How can a binder grip a patch of β-strands where greasy side chains lie among polar ones, and backbone groups also need hydrogen-bond partners? That is the problem posed by this site on a DUF4926 domain-containing protein from Cyanobacteriota.

The target, possibly a single domain of the protein: MSRVSDRPQTAVPSACHIQLAEVMELNDPNQAWQVRSGTVVLCRIVDGVQQCFFTAHAGEVIFGVPTQDSELVAIAIEPATITAIS

The starting binder, a nanobody: EVQLVESGGGLVQPGRSLTLSCAASGFTVSDYTMGWYRQAPGKQRELVAAIMDDRKYYADSVKGRFTISRDNAKNSIYLQMNSLRPEDTALYYCAIFLPTSGSGRSSKYRTYWGQGTQVTVSS

Co-folded model of the target and the binder:
């Protein structure tokens, strides 16, 4: 509604809304996220194959990794909101 | 070409069972996360069950009644639905989460959906 009178959000952790079946890359080892709602599955991509190893629910924290060896992704199997943690 | 074909829907009475099938082509089902989703009239599409490598996930509303499975030889996934209730009435979709061939920075992965198969649970 109003933009100027709203609380500033430029310095706070951003919320990321991951729609059903959307994928978020976890390729920054210095960035962590907390799942606020919904469900994501963590998968490592190895030679194009999804090797899924963790299902994260509300309250759980997920971390990025460097992308040199493999790609880590979070796949929303339910619509999810995650927030960055510094 | 990625193709998903659902079958097995129908009209059944409460308490009965149905098995949904999703035949896949253009990819190997064991390599990717797949799932069953449903959409009732006037509602958003919601997760029913997913199969992710050797892991399975179920929505709370279906735990103990529904079972997801995969048959690698037929390149298919299934949803066994037992003890059906009127609130299970919905259009059921098979989905797969695949990397895109474009592998660009804006979109590396996307979901492919089947056309859906209708399940109606009514007296």
């Amino acid at each position: 509604m109003s933009r100027v009178s709203d609380r500033p959000q430029t310095a706070v952790p951003s919320a990321c809304h991951i729609q059903l079946a959307e994928v978020m890359e976890l390729n920054d080892p210095n960035q962590a996220w907390q799942v606020r709602s919904g469900t994501v599955v963590l998968c490592r991509i190895v030679d194009g194959v999804q090797q899924c190893f963790f299902t994260a629910h509300a309250g759980e924290v997920i971390f990025g990794v460097p992308t040199q060896d493999s790609e880590l992704v979070a796949i929303a199997i339910e619509p999810a909101t995650i927030t960055a943690i510094s | 070409e990625v193709q998903l074909v659902e079958s097995g829907g129908g009209l059944v009475q409460p308490g009965r069972s149905l098995t949904l099938s999703c035949a896949a082509s253009g990819f190997t089902v064991s390599d990717y996360t797949m799932g069953w989703y449903r959409q009732a009239p006037g509602k958003q599409r919601e997760l029913v069950a997913a199969i992710m490598d050797d892991r399975k996930y179920y929505a709370d509303s279906v735990k103990g009644r529904f079972t997801i499975s995969r048959d690698n030889a037929k390149n298919s996934i299934y949803l066994q639905m037992n003890s059906l209730r009127p609130e299970d009435t919905a259009l059921y979709y098979c989905a797969i989460f695949l990397p895109t061939s474009g592998s660009g920075r804006s979109s590396k992965y996307r979901t492919y959906w089947g056309q859906g198969t209708q399940v109606t649970v009514s007296s």

Residues are numbered sequentially along each chain, not by an antibody scheme. All structures and shifts in binding here are computed predictions, not laboratory observations. Each candidate makes one change to the binder and is compared with the reference, the best design so far, beginning with the starting nanobody.

Problem: Binder Tyr57, in the CDR2 loop, hydrogen-bonds to target Thr39 and Glu78 and rests against Thr39, Thr55, His57 and Ile77. What does Tyr57Trp do?

Solution: The modelled interface deteriorates sharply, and Tyr57 stays. The candidate cannot be placed reliably on the target. Tryptophan is bulkier and lacks the hydroxyl, so both fit and hydrogen bonding may suffer.

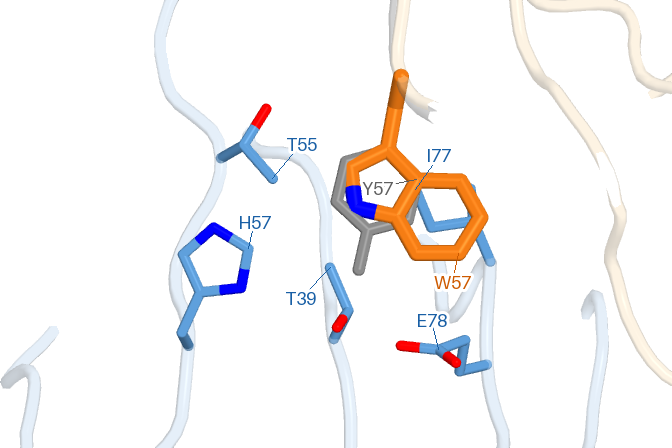
Tyr57Trp laid onto the reference pose, with the old side chain gray, the new one orange, and target Thr39, Thr55, His57, Ile77 and Glu78 blue. Each close-up shows one of several predicted models, with close polar atoms joined by dashes; the text follows the consensus of the predictions, so the two can differ.

Problem: In CDR1, binder Asp31 touches target Val49 and shares a backbone-to-backbone hydrogen bond with Gln50. How does Asp31Ile fare?

Solution: It ranks worse and is dropped. Its binding geometry is uncertain, though a β-branched side chain might disturb the backbone pairing.

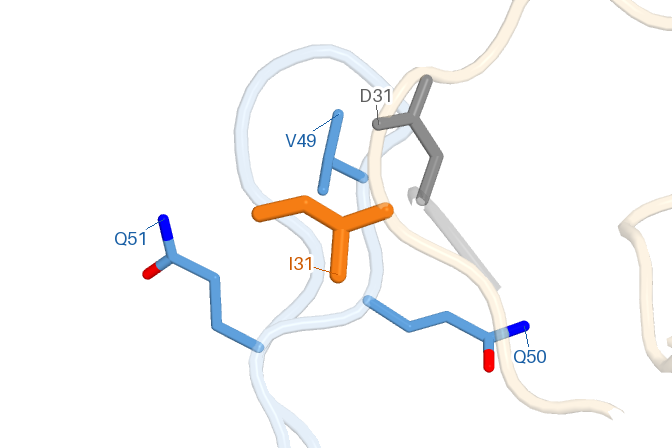
Asp31Ile laid onto the reference pose, beside target Val49, Gln50 and Gln51.

Problem: Next along CDR1, binder Tyr32 lies against target Gln50. What follows from Tyr32Leu?

Solution: This candidate is expected to be a much weaker binder and is set aside. No dependable complex emerges; perhaps leucine cannot replace the flat ring against the glutamine.

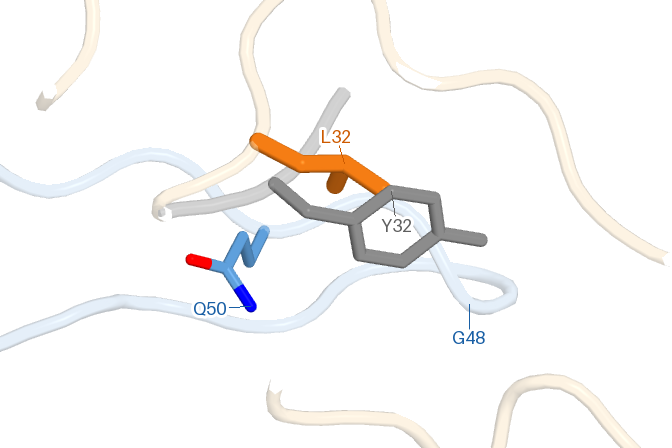
Tyr32Leu with target Gly48 and Gln50.

Problem: Binder Leu98, in CDR3, has no consistent contact with the target. Does Leu98Gln matter?

Solution: The predicted effect is negative, so leucine remains. The candidate's placement is unsettled, and contacts do not explain the result. Leucine may support the loop's own shape.

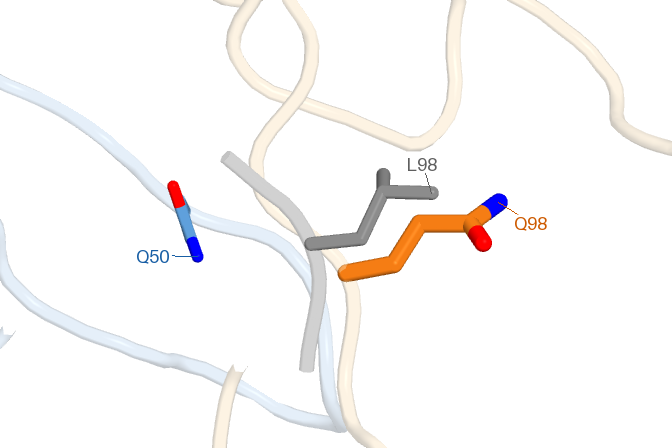
Leu98Gln with target Gln50.

Problem: Binder Thr33, in CDR1, hydrogen-bonds to target Gln50 through both backbone and side chain. What happens with Thr33Ile?

Solution: The modelled interface improves, and this candidate becomes the reference. Ile33 keeps the backbone bond and meets target Val41, Cys52 and Ile75. Covering these nonpolar side chains probably repays the loss of the hydroxyl's hydrogen bond.

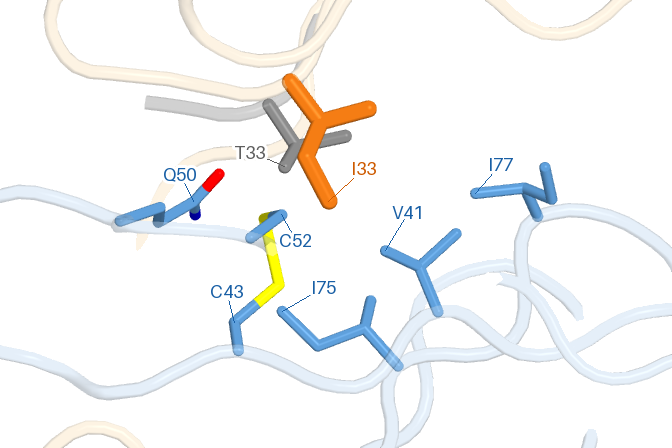
Thr33Ile among target Val41, Cys43, Gln50, Cys52, Ile75 and Ile77.

Problem: In CDR2, binder Arg55 leans on target Phe53 and hydrogen-bonds to its backbone. Where does Arg55Leu rank?

Solution: It ranks better and is carried forward, making Thr33Ile/Arg55Leu the reference. Leu55 gives up the hydrogen bond but lies along target Cys52, Phe53 and Phe54. A compact hydrocarbon seems to suit this greasy strand more than a long, charged chain does.

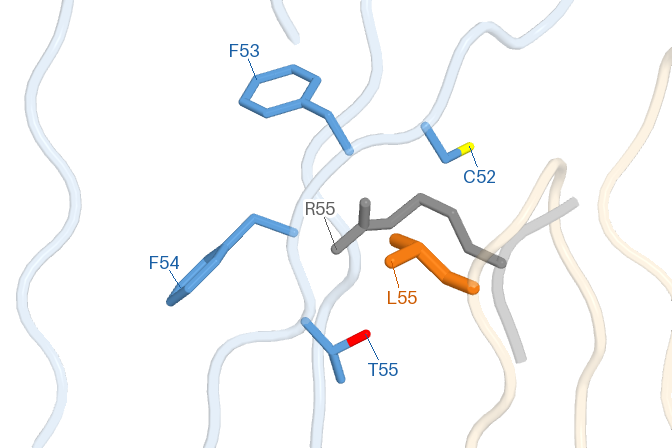
Arg55Leu beside target Cys52, Phe53, Phe54 and Thr55.

Problem: In this reference, binder Tyr109 of CDR3 touches target Ala21, Val23 and Gln50. What does Tyr109Asp bring?

Solution: The candidate comes out behind in the prediction and is discarded. Asp109 makes no lasting contact, and binder Phe97 loses target Ile75, although binder Pro99 now reaches target Gln50. Aspartate is probably too short and too polar to cover this surface.

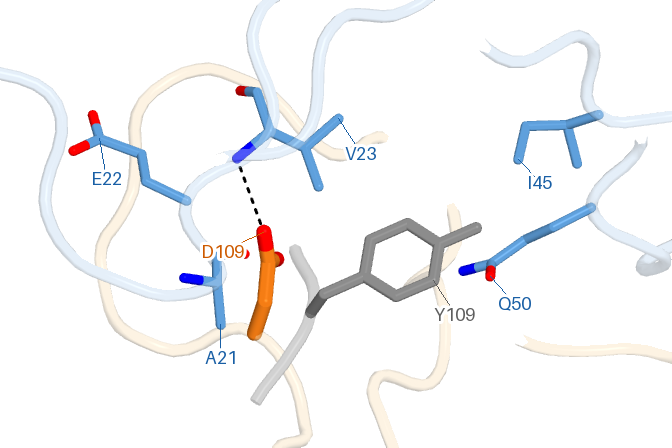
Tyr109Asp with target Ala21, Glu22, Val23, Ile45 and Gln50.

Problem: Binder Ser106, in CDR3, only grazes target Ile45 and Glu71. How does Ser106Arg compare?

Solution: The predicted effect is about neutral, and serine stays. Arg106 reaches target Glu25, but any attraction between the charges may be offset by the cost of shedding water and restraining a flexible chain.

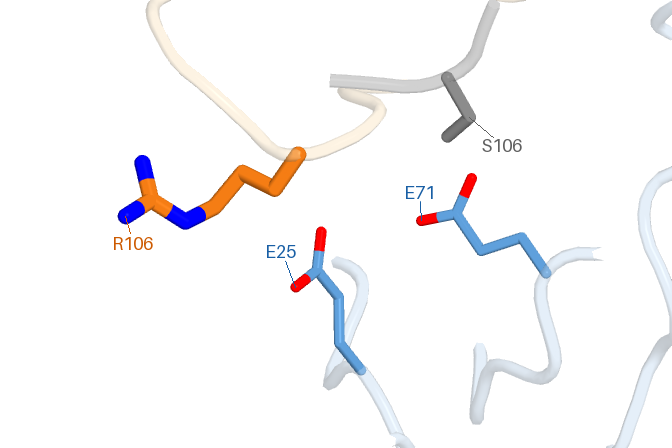
Ser106Arg near target Glu25 and Glu71, with the old binder laid onto the new pose.

Problem: Binder Met52, in CDR2, sits against target Val41 and Cys52. What is the effect of Met52Leu?

Solution: The candidate ranks far worse, so methionine is retained. Leu52 touches the same residues, yet binder Asp31 and Tyr32 lose their contacts with target Val49 and Gln50, including the backbone pairing. Branched leucine may fit where flexible methionine did only by shifting CDR1 away from the target.

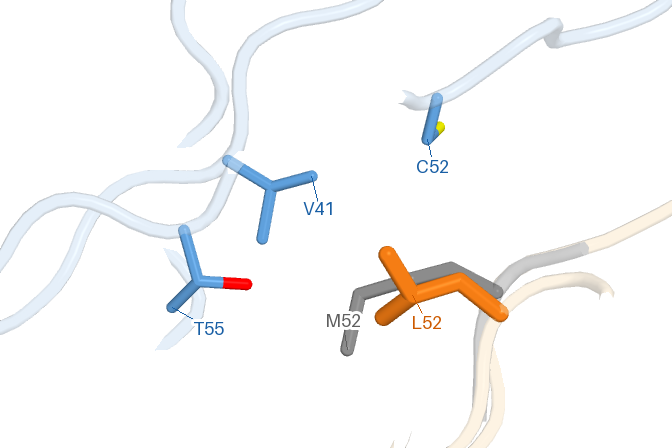
Met52Leu with target Val41, Cys52 and Thr55.

Problem: Binder Lys56, also in CDR2, makes no sustained target contact. Does Lys56Thr matter?

Solution: The ranking is essentially unchanged, and the reference stands. Threonine does not engage the target either, suggesting that this side chain contributes little to the interface.

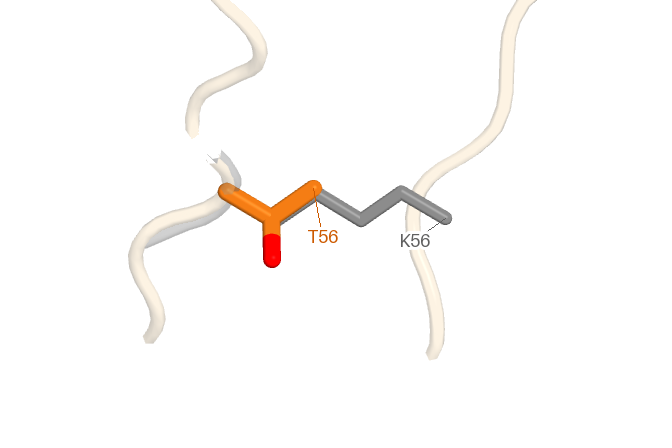
Lys56Thr, with no target residue near enough to draw.

Problem: Binder Ile33 now nestles against target Gln50, Cys52, Ile75 and Ile77, with its backbone bonded to Gln50. How does Ile33Phe fare?

Solution: The modelled interface deteriorates greatly, and the change is rejected. Phe33 touches only Ile77. Binder Met52 trades target Val41 for Gln50, and binder Phe97 loses its backbone bond to Gln50. The ring appears too large for the space, displacing its neighbours.

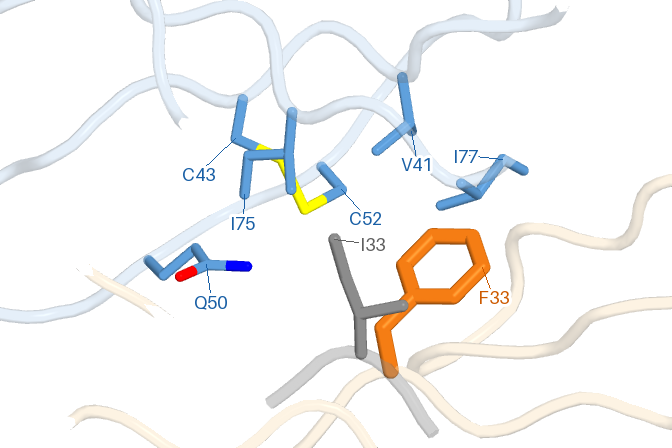
Ile33Phe among target Val41, Cys43, Gln50, Cys52, Ile75 and Ile77.

Problem: Binder Tyr32 still rests on target Gln50. What follows from Tyr32Phe?

Solution: The two come out roughly level in the prediction, and tyrosine is kept. Phe32 preserves the Gln50 contact. Taken with the leucine result, this suggests that the ring matters and the hydroxyl is dispensable.

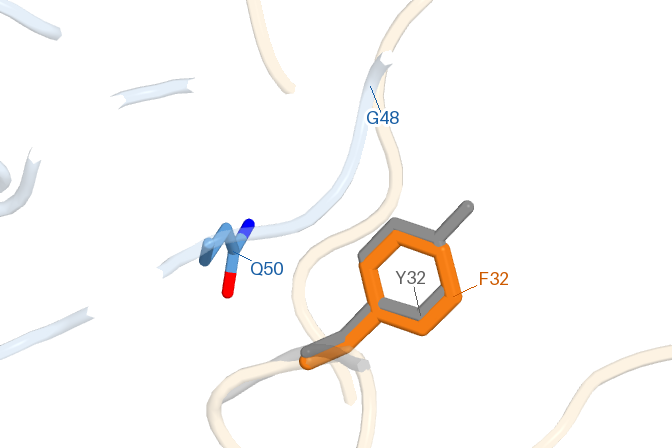
Tyr32Phe with target Gly48 and Gln50.

Problem: Ile33Tyr replaces the binder isoleucine that meets target Gln50, Cys52, Ile75 and Ile77. Where does it rank?

Solution: It falls far behind in the prediction, leaving Ile33 in place. There is no trustworthy arrangement to inspect, but crowding by a ring would account for both tyrosine and phenylalanine here.

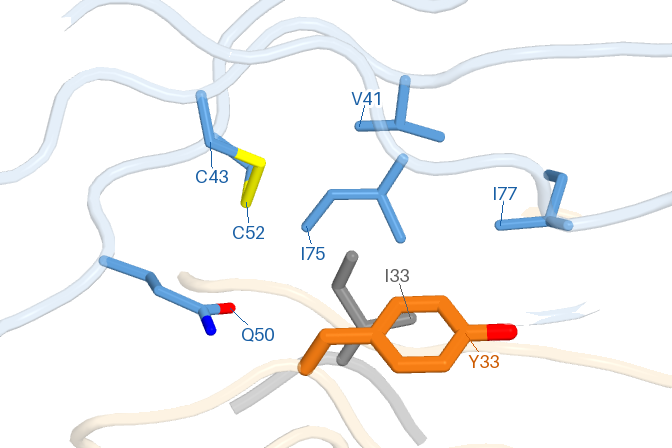
Ile33Tyr among target Val41, Cys43, Gln50, Cys52, Ile75 and Ile77.

Problem: Back in CDR3, binder Tyr109 contacts target Ala21, Val23 and Gln50. What does Tyr109Phe do?

Solution: This candidate is expected to be a stronger binder, and the reference becomes Thr33Ile/Arg55Leu/Tyr109Phe. Phe109 keeps Val23 and Gln50, leaves Ala21, and gains target Ile45 and Ile75. With no hydroxyl to satisfy, the ring can probably settle further into nonpolar surroundings, which would also explain aspartate's poor showing.

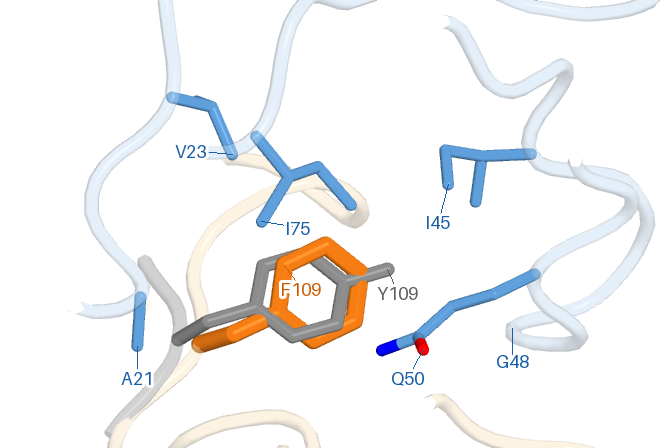
Tyr109Phe with target Ala21, Val23, Ile45, Gly48, Gln50 and Ile75.

Problem: Binder Arg105, in CDR3, has no regular partner on the target. What happens with Arg105Leu?

Solution: The modelled interface holds about steady, and the change is not adopted. Leu105 touches target Glu71, but a hydrocarbon presumably gains little beside a charged residue.

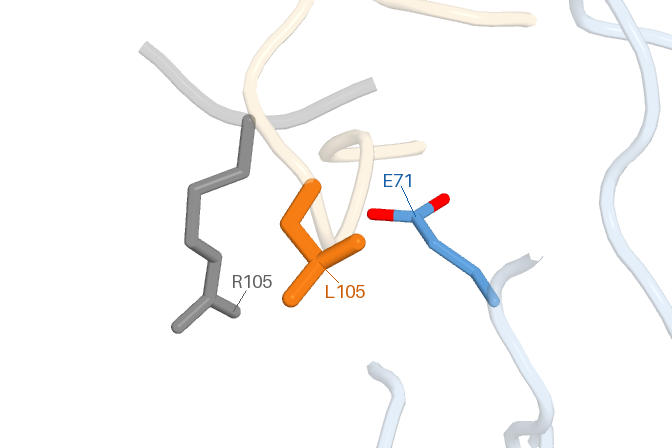
Arg105Leu near target Glu71, with the old binder laid onto the new pose.

Problem: Binder Phe97, in CDR3, touches target Leu20, Ala21, Ile75 and Ile77, and its backbone hydrogen-bonds to Gln50. How does Phe97Ser compare?

Solution: The predicted effect is strongly negative, and Phe97 remains. The candidate finds no well-defined position on the target. Small, polar serine would likely leave a gap over the hydrophobic residues that the ring covers.

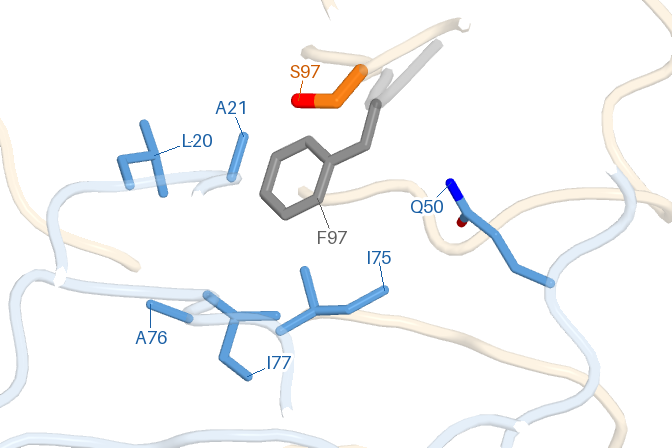
Phe97Ser laid onto the reference pose, with target Leu20, Ala21, Gln50, Ile75, Ala76 and Ile77.

The best design overall is Thr33Ile/Arg55Leu/Tyr109Phe. It ranks far better than the start, and its interface is predicted with confidence.

Its sequence: EVQLVESGGGLVQPGRSLTLSCAASGFTVSDYIMGWYRQAPGKQRELVAAIMDDLKYYADSVKGRFTISRDNAKNSIYLQMNSLRPEDTALYYCAIFLPTSGSGRSSKFRTYWGQGTQVTVSS

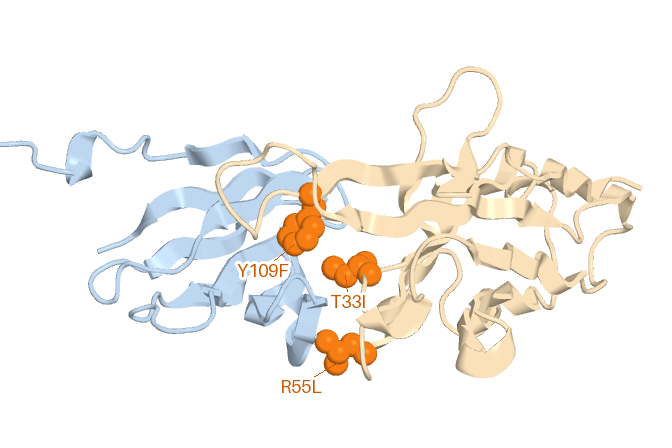
The whole final complex, with the target pale blue, the binder pale orange, and the side chains of Thr33Ile/Arg55Leu/Tyr109Phe as orange spheres.

For this target, the predictions favor hydrophobic side chains of well-matched shape. On the binder, that means isoleucine at 33 against target Cys52, Ile75 and Ile77, methionine at 52 against Val41 and Cys52, and leucine at 55 along Cys52 to Phe54. Phenylalanine suits both 97, over target Leu20, Ala21, Ile75 and Ile77, and 109, over Val23, Ile45 and Ile75.

Around this core, they favor keeping binder Asp31, an aromatic ring at 32, Leu98, and Tyr57 with its hydrogen bond to target Thr39. The binder backbone at 31, 33 and 97 hydrogen-bonds to target Gln50. Framework Tyr37, Leu47 and Trp113 also meet the target, though no candidate tests them.

The predictions argue against aromatic rings at 33, tryptophan at 57, leucine at 32 or 52, isoleucine at 31, glutamine at 98, and small polar residues at 97 or 109. The changes tried at 56, 105 and 106 make little difference, even when they add a contact.